# Successive variants of a minibinder against FlgB

The starting design is an 81-residue helical minibinder that rests its second and third helices against the flagellar basal-body rod protein FlgB from Parvularcula. The structures and binding effects described here all come from computation, and none has been measured.

Target sequence: MLPNPSLLGLASAMARHAGHVHAVTADNVARADMRGAKAKEAARFGDALRGEPLQAKESRNPISLDSQLVRMAQNAGRHDAAITVWTKTLDLMRLAAGSPR

Starting design: ESAEDMIAEIEELAEESEDPDEAEMARSLADIMREIMEVLAADDDEDDDDDDDEEEEAEARVLRILRSIARAFKRLIRRSR

Here is the predicted structure of the unmutated complex.
């Protein structure tokens, strides 16, 4: 039996984490011009793997707009990759179901 | 390190297979594994200095999952003969 449920779980964790990172970086970008604003840090990918709630934590670091925009672009790629993994996993399951007897 | 080995091994199975369905499955699995590792590599560039233990744990967990999948796939291929 193919281990497709594990791949779907991994893709789900990747997508959940990417969505969380996007929300955190978008919030930082929105606050980047506010005096005294500090960057929030996204939860780590390991938390998503364990199925834990993803919570941002406020850091002591000022917000670097350029850094946040780069992270946002990189994260869009991660989200696309998660969708690709999900889609390919479903295709793999279809291939396995259609295999000759 | 061992992720590259696992991916290469699955790709080799795809090249060795004379069954087109089996080859397509192996190639698809290798593509999936490659996409996952690309996501992990992109995550590393940010802050690998501060949280080595937690980031290392997540990567190890993913590698363990991928090894389990590769092993199960090889077992499935063996049973199809």
């Amino acid at each position: 039996m193919l281990p497709n449920p594990s791949l779907l779980g991994l893709a789900s964790a990747m997508a959940r984490h990417a969505g969380h990172v996007h929300a955190v970086t978008a919030d930082n970008v929105a606050r980047a011009d506010m005096r005294g604003a500090k960057a929030k840090e996204a939860a780590r990918f390991g938390d998503a793997l364990r199925g834990e709630p993803l919570q941002a934590k406020e850091s002591r670091n000022p917000i670097s707009l350029d850094s946040q925009l780069v992270r946002m672009a990189q994260n869009a790629g991660r989200h696309d990759a998660a969708i690709t993994v999900w889609t390919k996993t479903l295709d793999l399951m279809r291939l396995a179901a259609g295999s000759p007897r | 390190e061992s992720a590259e080995d696992m991916i290469a091994e699955i790709e080799e199975l795809a090249e060795e297979s004379e069954d087109p369905d089996e080859a397509e499955m192996a190639r698809s699995l290798a593509d999936i594994m490659r996409e996952i590792m690309e996501v992990l590599a992109a995550d590393d560039d940010e802050d690998d200095d501060d949280d080595d233990d937690e980031e290392e744990e997540a990567e190890a967990r993913v590698l363990r999952i991928l090894r389990s999948i590769a092993r199960a796939f090889k077992r499935l291929i063996r049973r199809s003969r």

Along binder helix 2, Met25, Ile32, Ile36, Val39 and Leu40 cover a largely nonpolar target surface that includes Leu7, Leu10, Met14, Phe45, Val85 and Leu92. Helix 3 lies against the target's N-terminal segment, and acidic binder residues pair with target Arg44, Arg71, Arg78 and Lys88.

Each variant is built on, and compared with, the incumbent, the best design up to that point. All replacements are in the binder.

## Threonine in place of Ala58, phenylalanine in place of Ile69 and Leu76

All three sit in helix 3. Ala58 grazes target Gly46 and Leu49, Ile69 rests on target Pro3 and Leu7, and Leu76 on target Leu2. The variant ranks lower than the starting design. It yields no reliable complex; the aromatic rings may crowd the target's N-terminus, but no single replacement can be blamed.

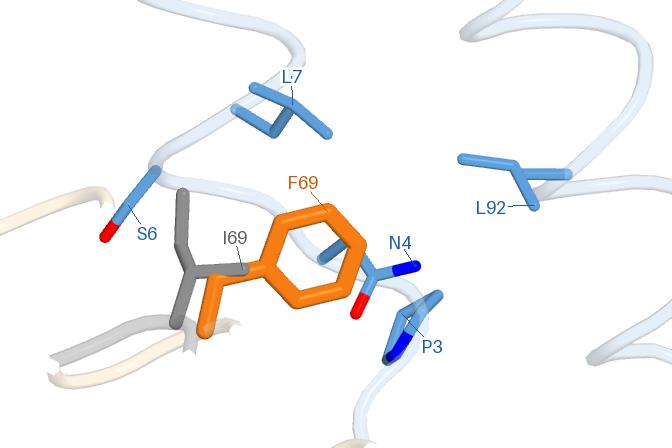
Phenylalanine in place of Ile69 near target Pro3, Asn4 and Leu7, with the old side chain gray, the new one orange and target residues blue. Each close-up shows one of several predicted models, with close polar atoms joined by dashes; some don't hold up in repeat predictions, and the text doesn't count them.

## Aspartate in place of Ser28, threonine in place of Ala58

Ser28, in helix 2, lightly touches target Lys88 and Leu92, while Ala58 skims target Gly46 and Leu49. This pair underperforms badly in silico. The binder's placement becomes uncertain, leaving no contacts to explain the loss.

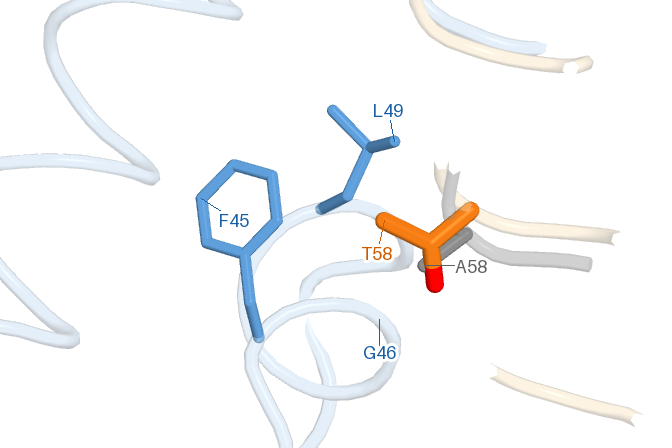
Threonine in place of Ala58, with target Phe45, Gly46 and Leu49.

## Arginine in place of Asp21 and Glu24

Near the start of helix 2, Asp21 has no lasting partner and Glu24 leans on target Leu95. The variant comes out ahead in the prediction and becomes the incumbent. Arg21 hydrogen-bonds to the backbone of target Leu95 and Ala96, and Arg24 retains the Leu95 contact. Exposed carbonyls at the end of a target helix plausibly favor arginine over an acid, although the two replacements are not separated.

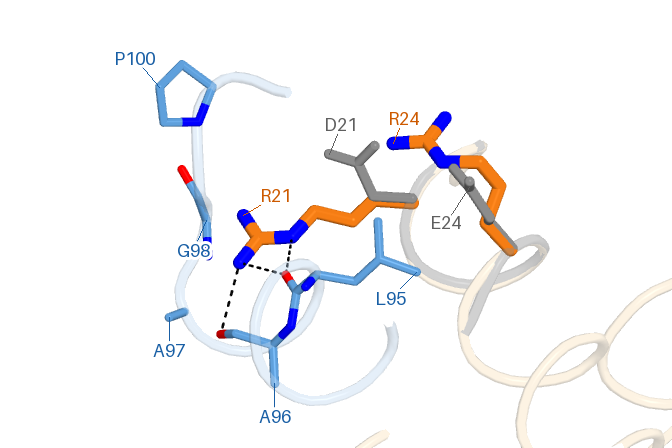
Arginines in place of Asp21 and Glu24, with target Leu95, Ala96 and Ala97.

## Aspartate in place of Ser28, alanine in place of Asp44, glutamine in place of Ile69

Ser28 brushes target Lys88 and Leu92, Asp44 in helix 2 makes no regular contact, and Ile69 lies on target Pro3 and Leu7. The variant ranks about level, so the incumbent stays. Gln69 preserves those contacts and hydrogen-bonds to the backbone of target Asn4, suggesting that this site tolerates an amide. Asp28 only skims target Asp91 and Leu95, Ala44 remains unengaged, and binder Ala72 leaves target Pro3.

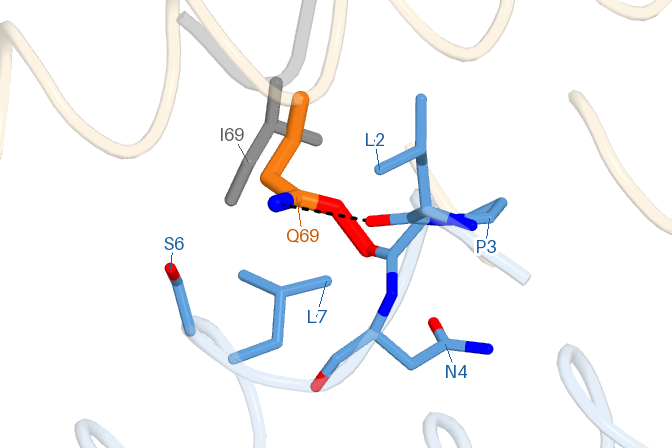
Glutamine in place of Ile69, with target Pro3, Asn4 and Leu7.

## Alanine in place of Ile10 and Ile32

Ile10, in helix 1, has no steady target partner, whereas Ile32 in helix 2 nestles among target Leu7, Lys88 and Thr89. The variant is far inferior by the score, and no dependable pose emerges. Shortening Ile32 probably leaves an interface cavity, while shortening Ile10 could weaken the binder's own fold.

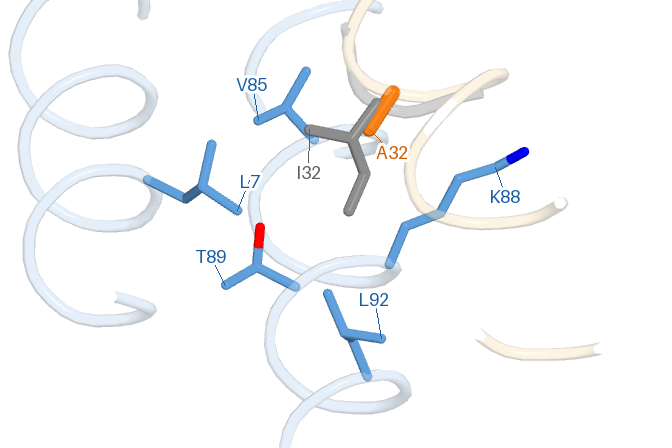
Alanine in place of Ile32, overlaid on the earlier design's pose, with target Leu7, Val85, Lys88 and Thr89.

## Aspartate in place of Ser28, arginine in place of Ala30, alanine in place of Asp47

Ser28 makes glancing contact with target Lys88 and Leu92, Ala30 in helix 2 makes none, and the binder's loop residue Asp47 grazes target Arg44. The variant outperforms the incumbent by a wide margin in silico and succeeds it.

Asp28 now lies against target Lys88, Asp91 and Leu92 and forms a salt bridge with Lys88. Binder Arg24 pairs with Asp91, perhaps offsetting the closeness of the two aspartates. Ala47 settles on target Arg44, and Arg30 has no target partner. The charge network may account for the gain, but the earlier Asp28 variants bring no improvement, so the accompanying replacements seem to matter.

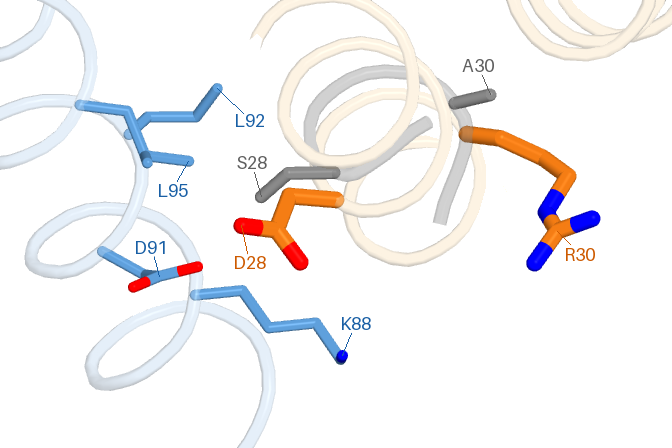
Aspartate in place of Ser28 and arginine in place of Ala30, with target Lys88, Asp91 and Leu92.

## Glutamine in place of Glu35, threonine in place of Ala58

Glu35, in helix 2, rests on target Ala81 and Thr84, and Ala58 just reaches target Gly46 and Leu49. The prediction is essentially unchanged, and the incumbent is kept. Gln35 holds the same partners, which apparently need no charge, and Thr58 sits against target Gly46. Asp28 and Thr58 coexist here, so their earlier poor showing appears to depend on context.

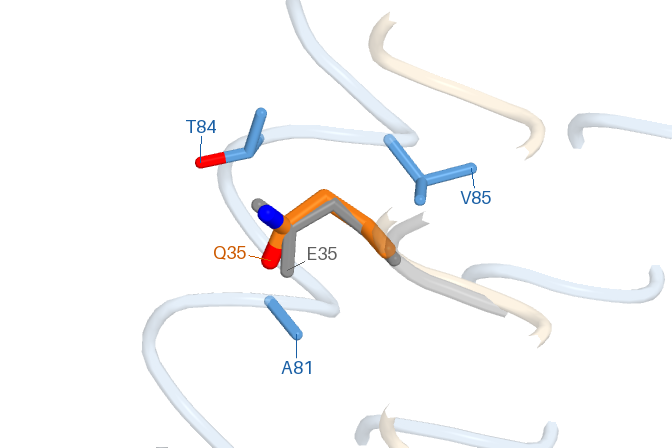
Glutamine in place of Glu35, with target Ala81, Thr84 and Val85.

## Glutamine in place of Glu35, leucine in place of Ala42

Glu35 contacts target Ala81 and Thr84, while Ala42, farther along helix 2, brushes target Arg78. This variant comes out far behind in the prediction. Gln35 shifts from Thr84 to Val85, Leu42 finds no stable partner, and the salt bridges from binder Arg24 and Asp28 disappear. Such distant losses suggest that the helix sits differently in this combination.

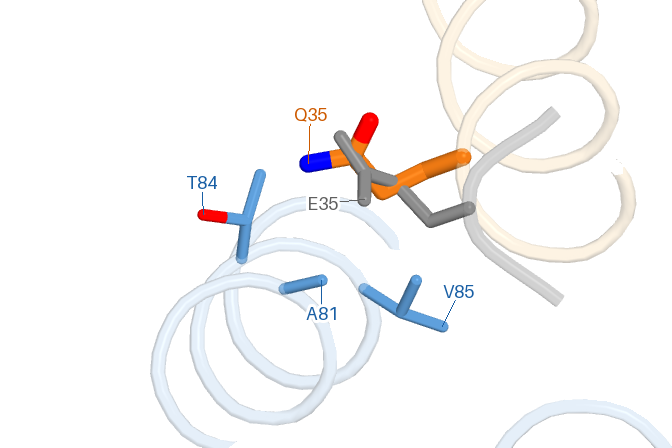
Glutamine in place of Glu35, shown beside target Ala81, Thr84 and Val85.

## Aspartate in place of Arg21, leucine in place of Asp28

Arg21 hydrogen-bonds to the backbone of target Leu95 and Ala96, and Asp28 pairs with target Lys88. The variant ranks lower. Asp21 scarcely reaches Leu95, while Leu28 still fits against target Lys88, Asp91 and Leu92 but cannot form a salt bridge. Packing alone seems not to make up for the lost polar interactions.

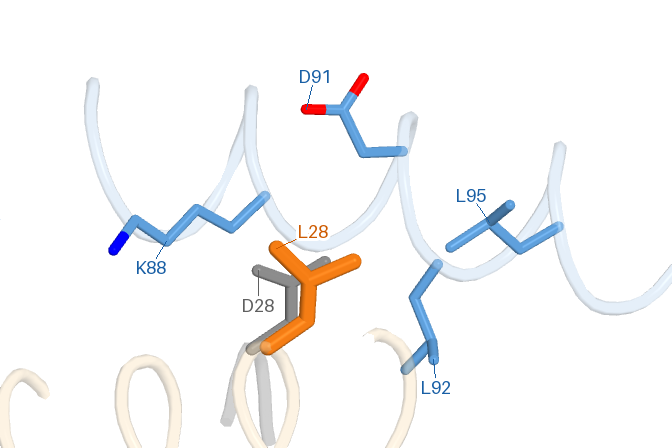
Leucine in place of Asp28, with target Lys88, Asp91 and Leu92.

## Glutamate in place of Asp51, lysine in place of Glu54

Asp51, in the loop, pairs with target Arg44, and Glu54 in helix 3 lies near the like-charged target Asp47. By the score the variant is comparable, and the incumbent remains. Glu51 keeps the salt bridge, while Lys54 merely skims target Arg50. With both charges nearby, reversing this residue may trade one repulsion for another.

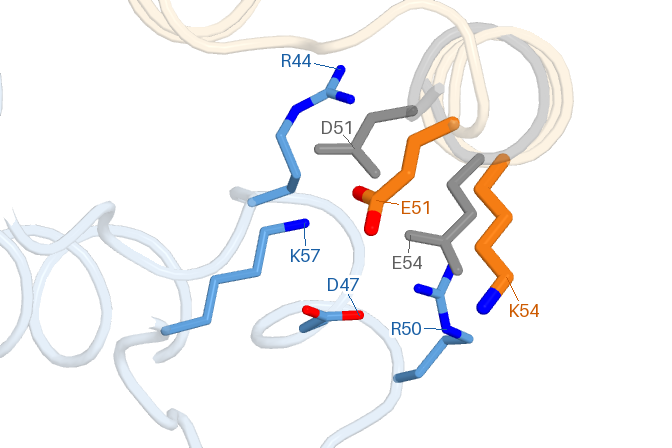
Glutamate in place of Asp51 and lysine in place of Glu54, with target Arg44, Asp47 and Arg50.

## Tyrosine in place of Leu40, serine in place of Ala47

Leu40, in helix 2, lies on target Phe45, and Ala47 on target Arg44. The variant ranks much lower. Tyr40 reaches target Met14 as well as Phe45, but Ser47 lets go of Arg44. Binder Arg24 also loses its salt bridge and Asp28 some of its packing, so the larger ring may be displacing the helix.

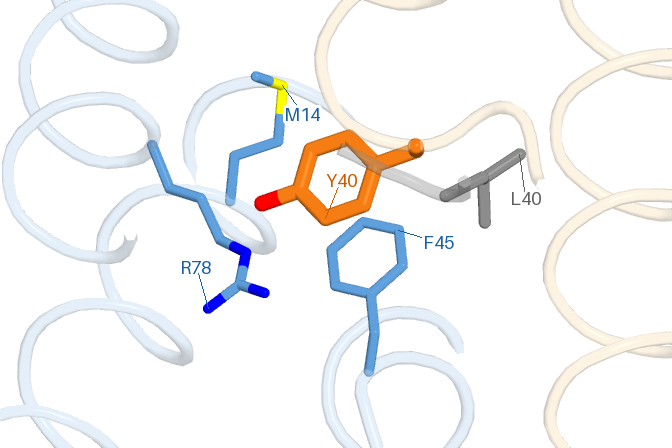
Tyrosine in place of Leu40, with target Met14, Phe45 and Arg78.

## Tyrosine in place of Glu46, leucine in place of Val62, phenylalanine in place of Ile65, isoleucine in place of Ser68

Glu46 ends helix 2 with a salt bridge to target Arg78. In helix 3, Val62 grazes target Leu10, Phe45 and Leu49, Ile65 rests on Leu10, and Ser68 brushes target Pro3. The variant is markedly inferior by the score and cannot be placed with confidence. Removing a charge pair while enlarging every side chain could cost both attraction and fit.

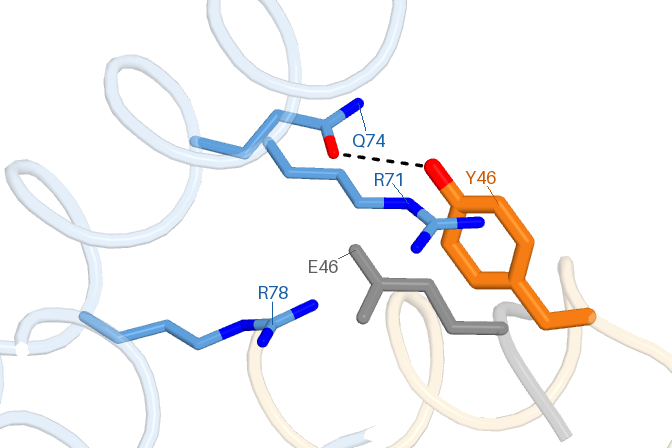
Tyrosine in place of Glu46, with target Arg71, Gln74 and Arg78.

## Asparagine in place of Arg21, tryptophan in place of Met25

Arg21 bonds to the target backbone at Leu95 and Ala96, and nearby Met25 lies among target Leu92, Leu95 and Ala96. In silico, the variant underperforms severely, with no trustworthy pose. Asparagine may be too short to reach the carbonyls, and tryptophan too bulky for a space that flexible methionine fills.

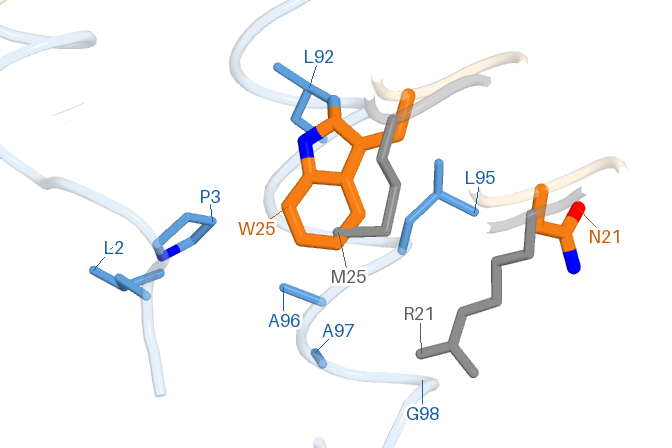
Asparagine in place of Arg21 and tryptophan in place of Met25, with target Leu92, Leu95 and Ala96.

## Histidine in place of Arg24, leucine in place of Ile32, glutamate in place of Ser68

Arg24 pairs with target Asp91, Ile32 is surrounded by target Leu7, Val85, Lys88, Thr89 and Leu92, and Ser68 grazes target Pro3. The variant falls far behind in the prediction and lacks a well-defined complex. Histidine is a poor substitute in a salt bridge, and the enclosed site may prefer isoleucine's branching, but neither explanation is tested alone.

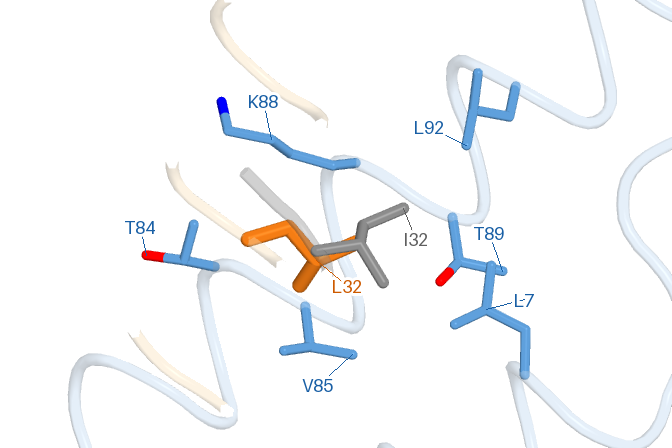
Leucine in place of Ile32, with target Leu7, Val85, Lys88, Thr89 and Leu92.

## Proline in place of Asp31, leucine in place of Ala42, isoleucine in place of Ala58

Asp31, midway along helix 2, pairs with target Lys88. Ala42 skims target Arg78, and Ala58 target Gly46 and Leu49. The variant ranks far lower, and its position on the target is unresolved. Proline is the likeliest cause, since it breaks backbone hydrogen bonding within the main interface helix.

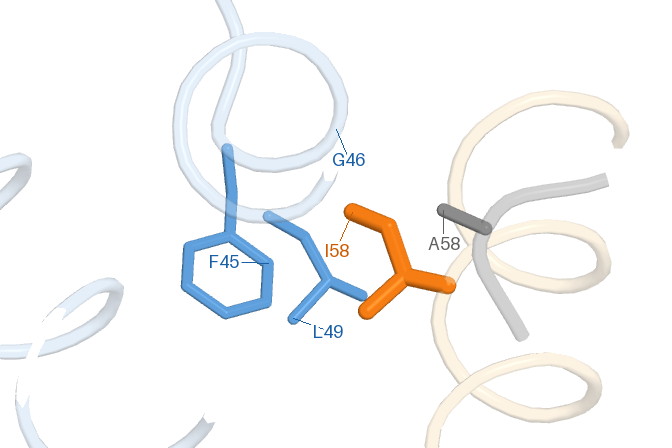
Isoleucine in place of Ala58, with target Phe45, Gly46 and Leu49.

## Glutamate in place of Asp31, leucine in place of Ala42, alanine in place of Glu55, arginine in place of Ser68

Asp31 pairs with target Lys88, and Glu55 in helix 3 with target Arg44. Ala42 and Ser68 lightly touch target Arg78 and Pro3, respectively. The variant is superior by the score and becomes the incumbent.

Leu42 now lies against Arg78, Arg68 hydrogen-bonds to target Ser6, and binder Glu54 gains a salt bridge with target Arg50. These additions may outweigh the salt bridges that Glu31 and Ala55 give up. Leu42 also occurs in poorly ranked variants, so its value probably depends on the other residues present.

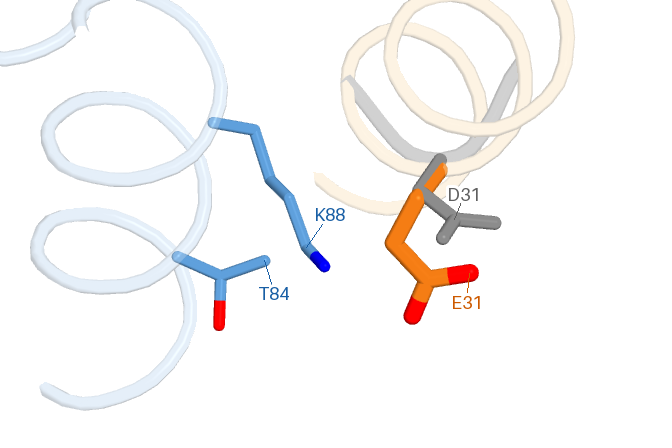
Glutamate in place of Asp31, with target Thr84 and Lys88.

## Aspartate in place of Leu42, histidine in place of Glu54, asparagine in place of Ile65

Leu42 rests on target Arg78, Glu54 touches target Arg44 and pairs with Arg50, and Ile65 covers target Leu10. The variant underperforms heavily in silico. Asp42 gains a salt bridge with Arg78, but His54 only grazes Arg50, Asn65 disengages, and binder Ile36 leaves target Met14 and Val85. One new charge pair seems insufficient to offset another's loss and the reduced nonpolar packing.

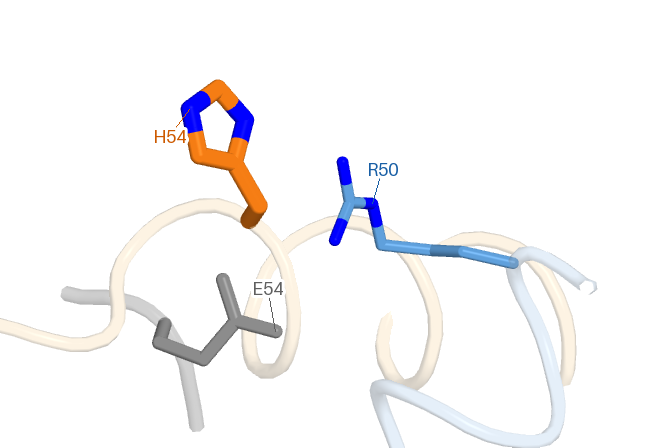
Histidine in place of Glu54 beside target Arg50, with the earlier binder overlaid on the new pose.

## Glutamine in place of Glu35, alanine in place of Val62

Glu35 lies on target Ala81 and Thr84, and Val62 on target Leu49. The variant ranks higher and is carried forward. Gln35 keeps the same partners, and Ala62 only brushes target Leu10 and Leu49. Binder Ile65 gains contact with target Ser6 and Leu7, while Met25 and Ile36 lose some packing. The smaller residue may let helix 3 settle differently, but the contacts do not clearly explain the gain.

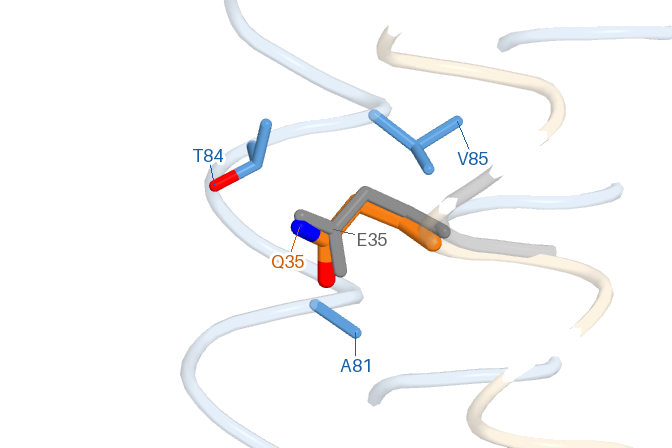
Glutamine in place of Glu35, drawn with target Ala81, Thr84 and Val85.

## The resulting design

This last variant is the best overall, ranking far higher than the starting design, with a confidently predicted interface. It carries Arg21, Arg24, Asp28, Arg30, Glu31, Gln35, Leu42, Ala47, Ala55, Ala62 and Arg68.

Final design: ESAEDMIAEIEELAEESEDPREARMARDLREIMRQIMEVLALDDDEADDDDDDEAEEAEARALRILRRIARAFKRLIRRSR

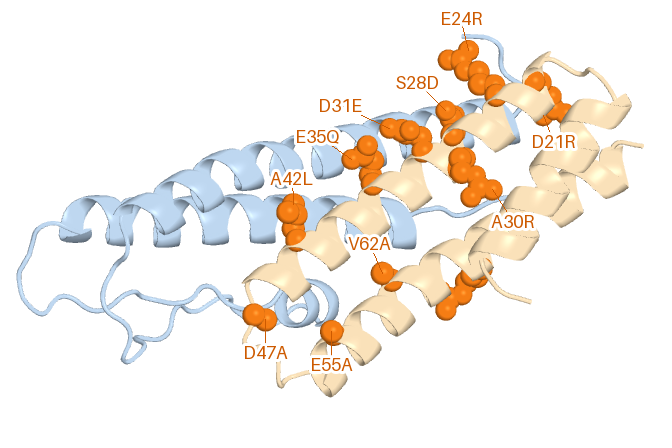
The whole final complex, with the target pale blue, the binder pale orange and side chains that differ from the start as orange spheres.

## What the target asks of a binder

The predictions favor an unbroken helix 2 with a moderately sized nonpolar face: Met25 on target Leu92 and Leu95, Ile32 among target Leu7, Val85 and Lys88, Ile36 on target Leu10, and Val39 and Leu40 on target Phe45. Helix 3 covers the target's N-terminal segment with Ile65, Ile69, Phe73 and Leu76, and accommodates a small residue at position 62.

Around this core, they favor binder Arg21 at the backbone of target Leu95, Arg24 opposite target Asp91, and Asp28 opposite target Lys88. Acids at binder positions 43, 46, 51, 54 and 57 meet target Arg44, Arg50 and Arg78. Position 35 accepts an acid or an amide.

The predictions disfavor variants that put proline in helix 2, introduce aromatic bulk at the interface, alter Ile32, make Ile65 polar, or remove Arg21 or Arg24. Because every variant combines replacements, these preferences are inferences, and a residue that suits one background may not suit another.